# Designing a minibinder against a TIGR00725 family protein

Target sequence: MQVGVIGSGSCYDDVCEFAFRLGQLLAERGCVVINGGLGGVMEAVSRGVSSRGGVAIGIVPGKDRRDANPYCKYVIATNMGHARNMIIVHSSDVLVAVGGGYGTVSEMAIALKEGKRVVAYKPAVKLEGLIVVKTPEEAVSKALEGLE

Starting binder: MSFREAFREGVEPHNDPPLQNWLLRVFEEDDDEELARRARNMSGETRRIIEAYRRLSPEERRRVRREIRRLVAQ

Here is the predicted structure of the unmutated complex.
Amino acid sequence: MQVGVIGSGSCYDDVCEFAFRLGQLLAERGCVVINGGLGGVMEAVSRGVSSRGGVAIGIVPGKDRRDANPYCKYVIATNMGHARNMIIVHSSDVLVAVGGGYGTVSEMAIALKEGKRVVAYKPAVKLEGLIVVKTPEEAVSKALEGLE
Amino acid sequence: MSFREAFREGVEPHNDPPLQNWLLRVFEEDDDEELARRARNMSGETRRIIEAYRRLSPEERRRVRREIRRLVAQ
Repeated sequence: MQVGVIGSGSCYDDVCEFAFRLGQLLAERGCVVINGGLGGVMEAVSRGVSSRGGVAIGIVPGKDRRDANPYCKYVIATNMGHARNMIIVHSSDVLVAVGGGYGTVSEMAIALKEGKRVVAYKPAVKLEGLIVVKTPEEAVSKALEGLE
Repeated sequence: MSFREAFREGVEPHNDPPLQNWLLRVFEEDDDEELARRARNMSGETRRIIEAYRRLSPEERRRVRREIRRLVAQ
């Protein structure tokens, strides 16, 4: 199971805590986590995955794998800038959006357009088809429902 | 905030091998402009540690790199 986790390159308080715990839970379920490889939600979820010995894959927008946060086990450099978000979406069986701004909304919209399940915590915009959740445990439950 | 405070604040970073390895690589390879870029790309504890390192003198930076090398070697 490959789970895409999307969110802002910065996060605070409950959003960061959500991302970290989400990463732990996904790793405990044996999921591989796909993300943008940078800071904020991406770093927090990767740290959560790493803390449980799981696999986080960072898909970074630049040409240098070293741009990734410390916790991505594998890194793919794309040099695609924002276009790399399509790789995250297409490489994921399901997506979990954690807060976020325009970039996260863009990724959610692409995923929904492709017919993928999108679970969202505190989404900036409520798009039709989102599964809105309040806890990391609920997010994992909803993301994996019927897929394992 | 001093480097020691930043490095020990919250969950003790010296008990975090992925972070230790990453910091050692970054501190040994990256110049100050690259360190600034790394800090902007990171958040929370990782960002604070990089920024604290950037405020150090060259001698202090060498001491920090030695300390991290010791931790990685364990």

Every structure and outcome here reflects a computer model's view of the interface, with nothing measured in a lab.

## Around the target's P70, R66 and N69

Q: How would you describe the impact on binding of L to V at position 19?

A: Strongly negative, the prediction says. L19, in the binder's second helix, rests against the target's P70, and the mutant cannot be placed reliably. Valine may be too short or fit the helix poorly. The starting binder remains the parent, the design each mutant must beat.

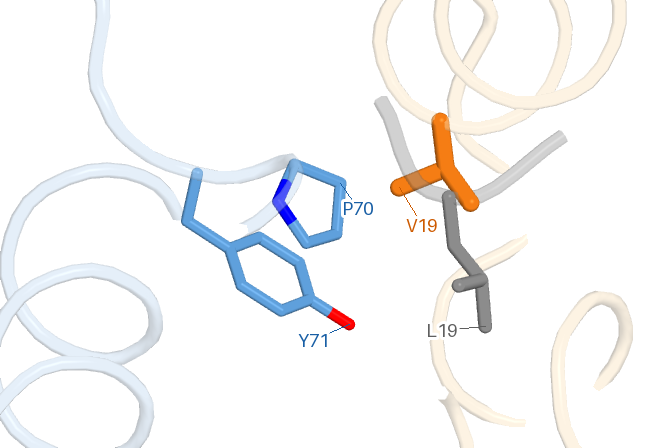
L to V at position 19 near the target's P70 and Y71, with the old side chain gray, the new one orange and target residues blue. Dashes in these pictures mark polar contacts in a single prediction; the discussion ignores those that don't recur across predictions.

Q: Do R to K at position 38 and T to Q at position 46 compromise recognition?

A: Yes, predicted recognition suffers badly, and no dependable pose emerges. In the parent's third helix, R38 hydrogen-bonds to the backbone of the target's R66 and forms a salt bridge with its D67. Binder T46 hydrogen-bonds to target E43. Lysine keeps the charge and glutamine the polarity, so geometry may matter.

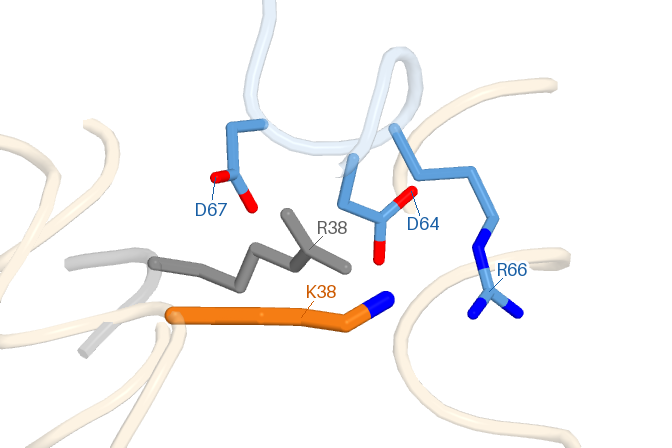
R to K at position 38, with the target's D64, R66 and D67.

Q: Should M to L at position 42 go into the affinity-maturation round?

A: Yes; it is predicted to boost binding. In this binder loop, methionine touches the target's N69, while leucine also reaches its L38. Binder T46 gains packing against target E43 and P70, although binder S43 loses a backbone hydrogen bond. The branched, nonpolar side chain probably fits more snugly. This mutant becomes the parent.

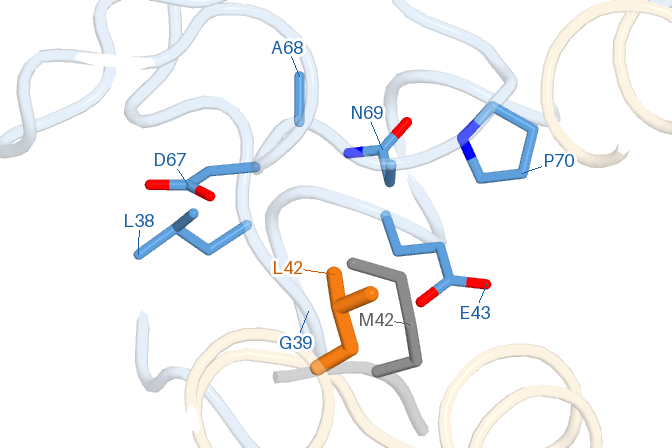
M to L at position 42, with target residues including L38, N69 and P70.

## The binder's first helix and the target's D64 to D67

Q: How would you characterise the effect of E to R at position 9?

A: Unfavourable: modelled binding suffers. Neither side chain at this first-helix position holds a target contact. Binder R38 stops packing against target D67, but the contacts do not reveal how the charge reversal would cause that. The parent stays.

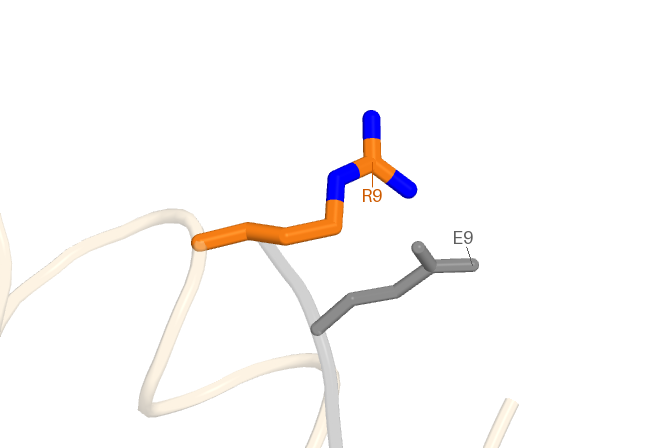
E to R at position 9, with the old binder laid onto the new pose.

Q: What is the impact of R to K at position 25 with R to E at position 38?

A: Very negative, most likely, with no trustworthy pose predicted. The parent's R25 only grazes the target's R66, but its R38 pairs with the target's D64 and D67. Glutamate would face those acids with a like charge, a plausible cause, though the swaps are not separated.

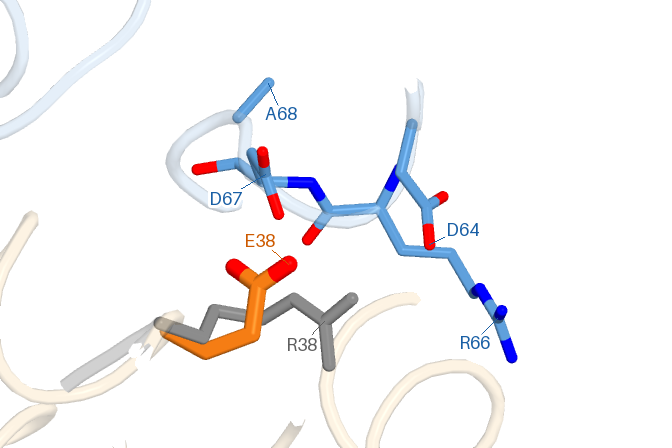
R to E at position 38, overlaid on the parent's pose by the target's D64, R66 and D67.

Q: Do R to M at position 37 and R to A at position 38 compromise recognition?

A: Yes, severely, according to the model, which finds no convincing placement. Both binder arginines form salt bridges with the target's D67. Neutral replacements cannot, which probably leaves this acidic patch without a partner.

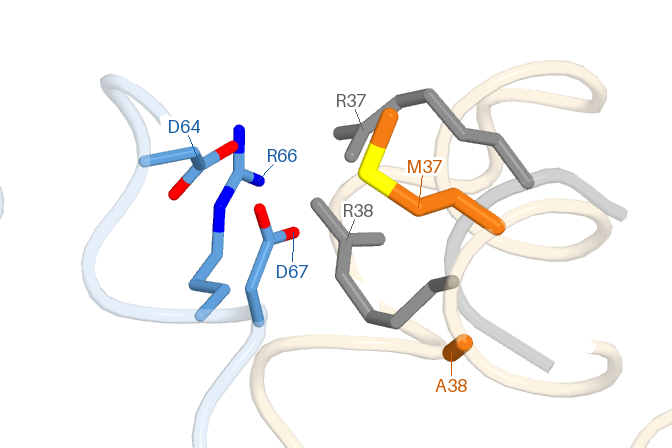
R to M at position 37 and R to A at position 38, overlaid on the parent's pose by the target's D64, R66 and D67.

Q: Should N to G at position 15 and E to L at position 34 be carried forward?

A: Yes; predicted binding improves, making this the new parent. Binder position 15, in a loop, has no lasting contact either way. E34 has none either, but L34 lies against the target's R66, whose long side chain offers nonpolar surface. Binder R37 takes over the salt bridge to target D64 from R38. The added packing may help, but the credit belongs to the pair.

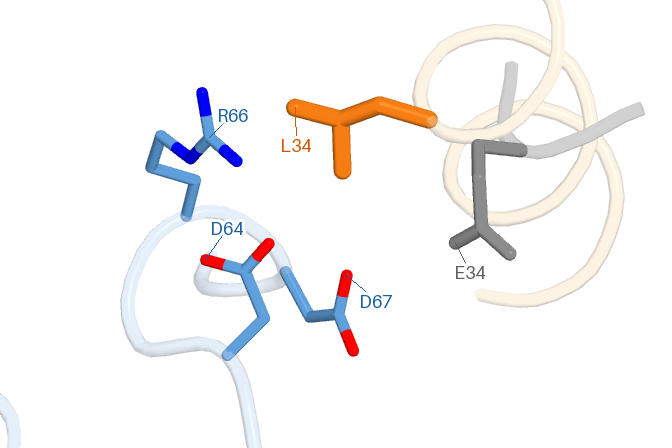
E to L at position 34, with the target's D64, R66 and D67.

## Along the target's N69, P70 and Y71

Q: How would you characterise D to L at position 16 with L to V at position 42?

A: Unfavourable: binding is expected to weaken. The binder's loop residue D16 packs against and hydrogen-bonds to the target's Y71; leucine cannot make that bond and hardly meets the ring. The shorter V42 keeps target N69 but loses target L38. Either loss could matter, and the parent stays.

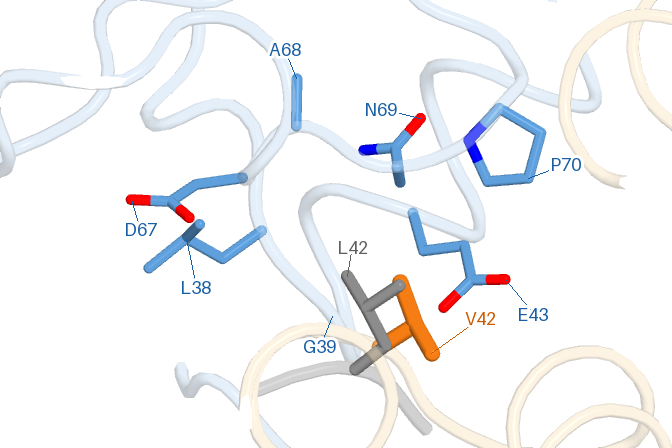
L to V at position 42, with target residues including L38 and N69.

Q: What is the impact of D to M at position 16 with L to F at position 19?

A: Strongly negative, the model suggests. M16 trades the target's Y71 for its S50, and binder P18 also leaves Y71. F19 still meets target P70, so losing the hold on the tyrosine may be the trouble.

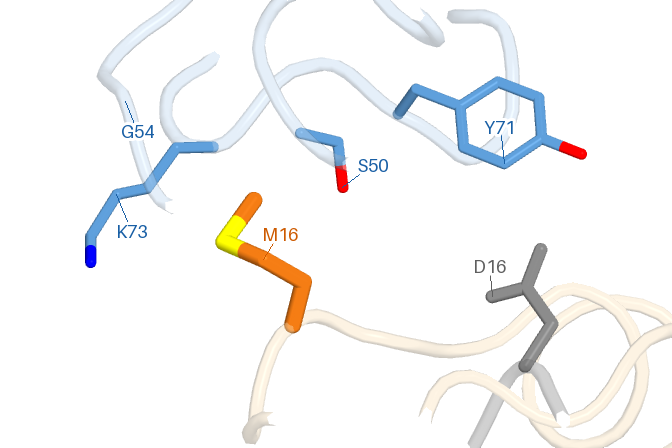
D to M at position 16, with the old binder laid onto the new pose near the target's S50 and Y71.

Q: Do L to F at position 19 and W to M at position 22 compromise recognition?

A: Yes, the predicted loss is large, and the pose is uncertain. The parent's L19 and W22 sit a helical turn apart, both against the target's P70. The replacements are still hydrophobic, which suggests that shape counts too.

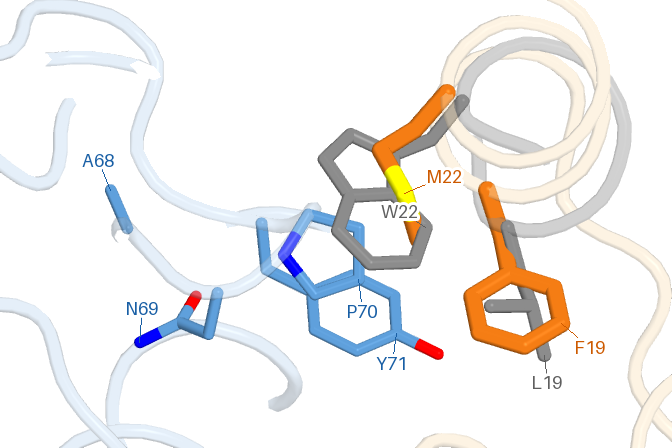
L to F at position 19 and W to M at position 22, by the target's N69, P70 and Y71.

Q: Should P to N at position 18 and E to I at position 29 go into affinity maturation?

A: No; they seem to undermine predicted binding badly, leaving no reliable pose. The parent's P18 leans on the target's Y71, while its E29 just brushes target R66. Proline suits an aromatic ring and stiffens the backbone, so losing it may be the costlier swap.

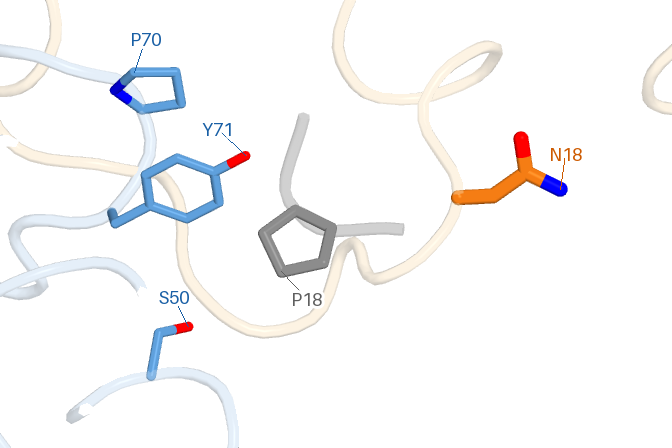
P to N at position 18, overlaid on the parent's pose by the target's P70 and Y71.

## Beyond the contact surface

Q: How would you characterise P to K at position 13 with L to A at position 71?

A: Favourable: modelled binding improves, and the mutant becomes the parent. These positions, in the binder's first and fifth helices, make no steady target contact before or after. The contacts leave the gain unexplained.

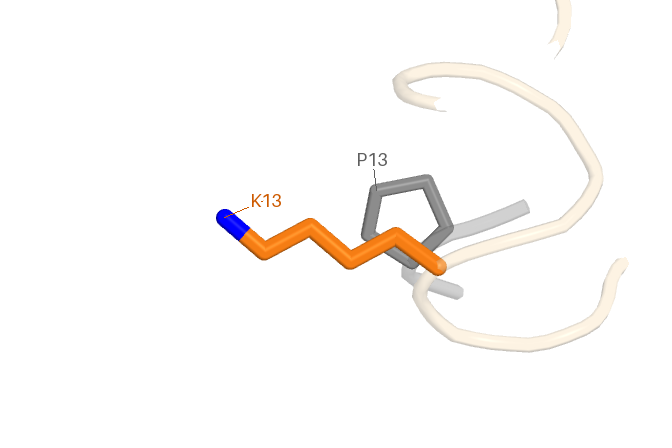
P to K at position 13, with no target residue close enough to draw.

Q: What is the impact of F to Y at position 7 with E to D at position 45?

A: Positive, by prediction, so both swaps join the parent. One adds a hydroxyl in the binder's first helix and the other shortens an acid in its fourth. Neither position holds a target contact, so any benefit is presumably indirect.

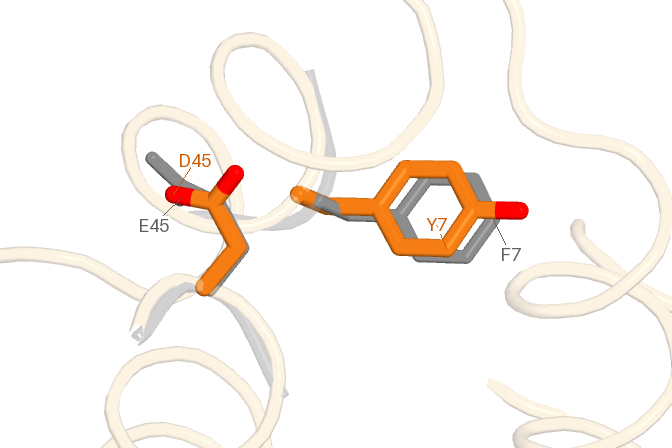
F to Y at position 7 and E to D at position 45, with no target residue close enough to draw.

## The target's G39, R66 and P70 surfaces

Q: Do L to R at position 34 and S to Y at position 43 compromise recognition?

A: Yes, predicted recognition falls sharply. R34 gains a salt bridge to the target's D64 but puts positive charge beside its R66, where leucine packed. The binder's small S43 hydrogen-bonds to target E43 and the G40 backbone. Tyrosine spreads onto target S10 and C11 but keeps only its backbone bond to E43. The new contacts apparently fail to repay those lost.

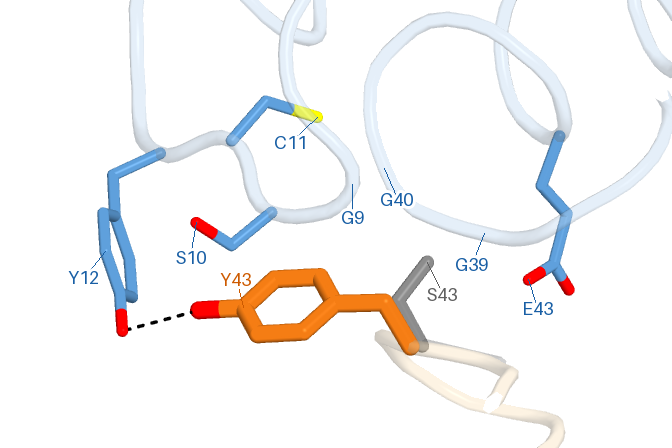
S to Y at position 43, with target residues including S10, C11, G40 and E43.

Q: Should L to F at position 19 and E to Q at position 29 be carried forward?

A: No; computed binding is much poorer. Q29, like glutamate, skims the target's R66, and F19 still meets its P70. However, binder D16 and P18 both lose target Y71, which binder H14 now hydrogen-bonds instead. The larger ring may displace its neighbours.

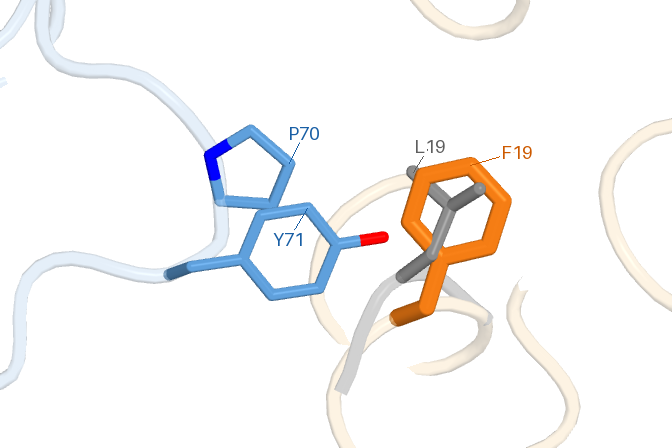
L to F at position 19, by the target's P70 and Y71.

Q: How would you characterise E to Q at position 29 with N to H at position 41?

A: Unfavourable: predicted binding declines. Binder H41 retains asparagine's packing on the target's L38 and its backbone hydrogen bond to G39, and Q29 still skims target R66. The contacts offer no explanation. The previous mutant shares Q29 and drops further, which casts suspicion on F19.

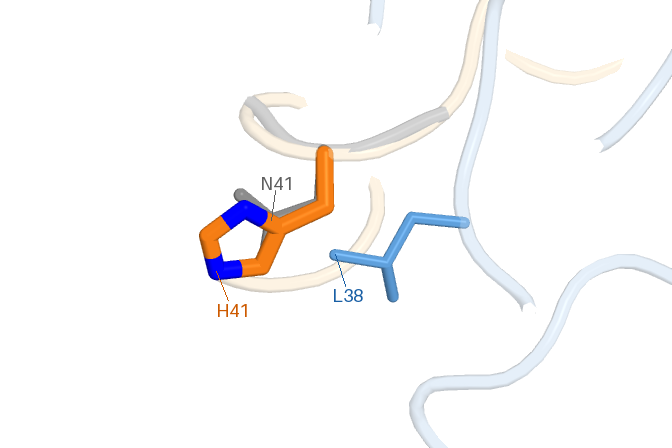
N to H at position 41, by the target's L38.

Q: What is the impact of L to V at position 19 with L to I at position 34?

A: Very negative, the model indicates. V19 touches the target's P70 and Y71, but binder P18 loses Y71. I34 no longer meets target R66, and binder R37 loses its bridge to target D64. Both replacements branch next to the backbone, which may suit these helical sites less well than leucine.

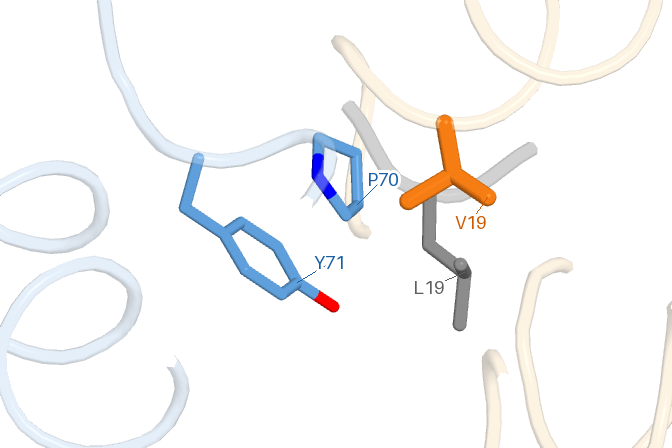
L to V at position 19, by the target's P70 and Y71.

Q: Do L to W at position 19 and E to I at position 29 compromise recognition?

A: Yes, heavily, in the prediction. I29 now packs against the target's R66, but W19 loses its P70, and binder D16 and P18 let go of target Y71. Tryptophan is probably too bulky here. The parent stays.

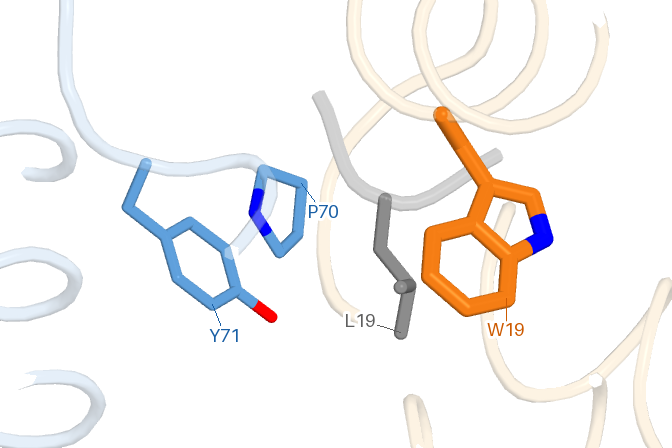
L to W at position 19, by the target's P70 and Y71.

## What this target wants from a binder

The best design carries Y7, K13, G15, L34, L42, D45 and A71. It is predicted to bind far better than the start, with a confidently modelled interface.

Final binder: MSFREAYREGVEKHGDPPLQNWLLRVFEEDDDELLARRARNLSGDTRRIIEAYRRLSPEERRRVRREIRRAVAQ

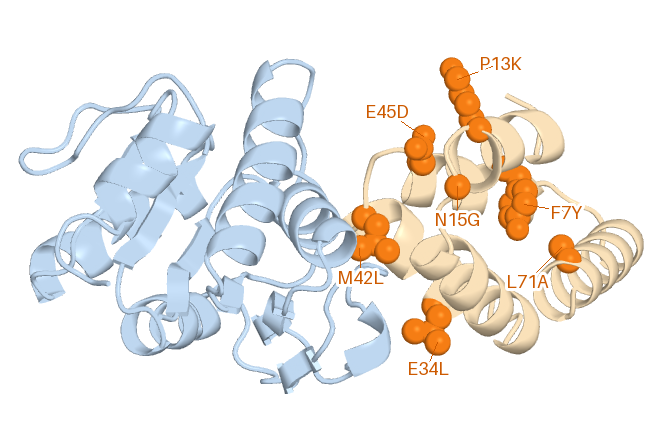
The final complex, with the target pale blue, the binder pale orange and side chains that differ from the start as orange spheres.

At the target's P70 and Y71, the predictions favor binder L19 and W22 against the proline, P18 against the tyrosine, and a hydrogen-bonding D16. Every mutant with a smaller or larger residue at position 19 fares much worse.

At the target's D64 to D67, they favor binder R37 for salt bridges to the acids, R38 for a hydrogen bond to the R66 backbone, and L34 for packing along that arginine.

Around the target's L38, G39, G40 and E43, they favor binder N41 for packing and a backbone bond, leucine at position 42 to span target L38 and N69, and small hydroxyl side chains at positions 43 and 46.

They argue against removing or reversing the charges at binder positions 37 and 38, putting bulk at 43, or making 16 hydrophobic. These preferences come from paired swaps, so they are less certain than those for L19 and L42, which are each tested alone.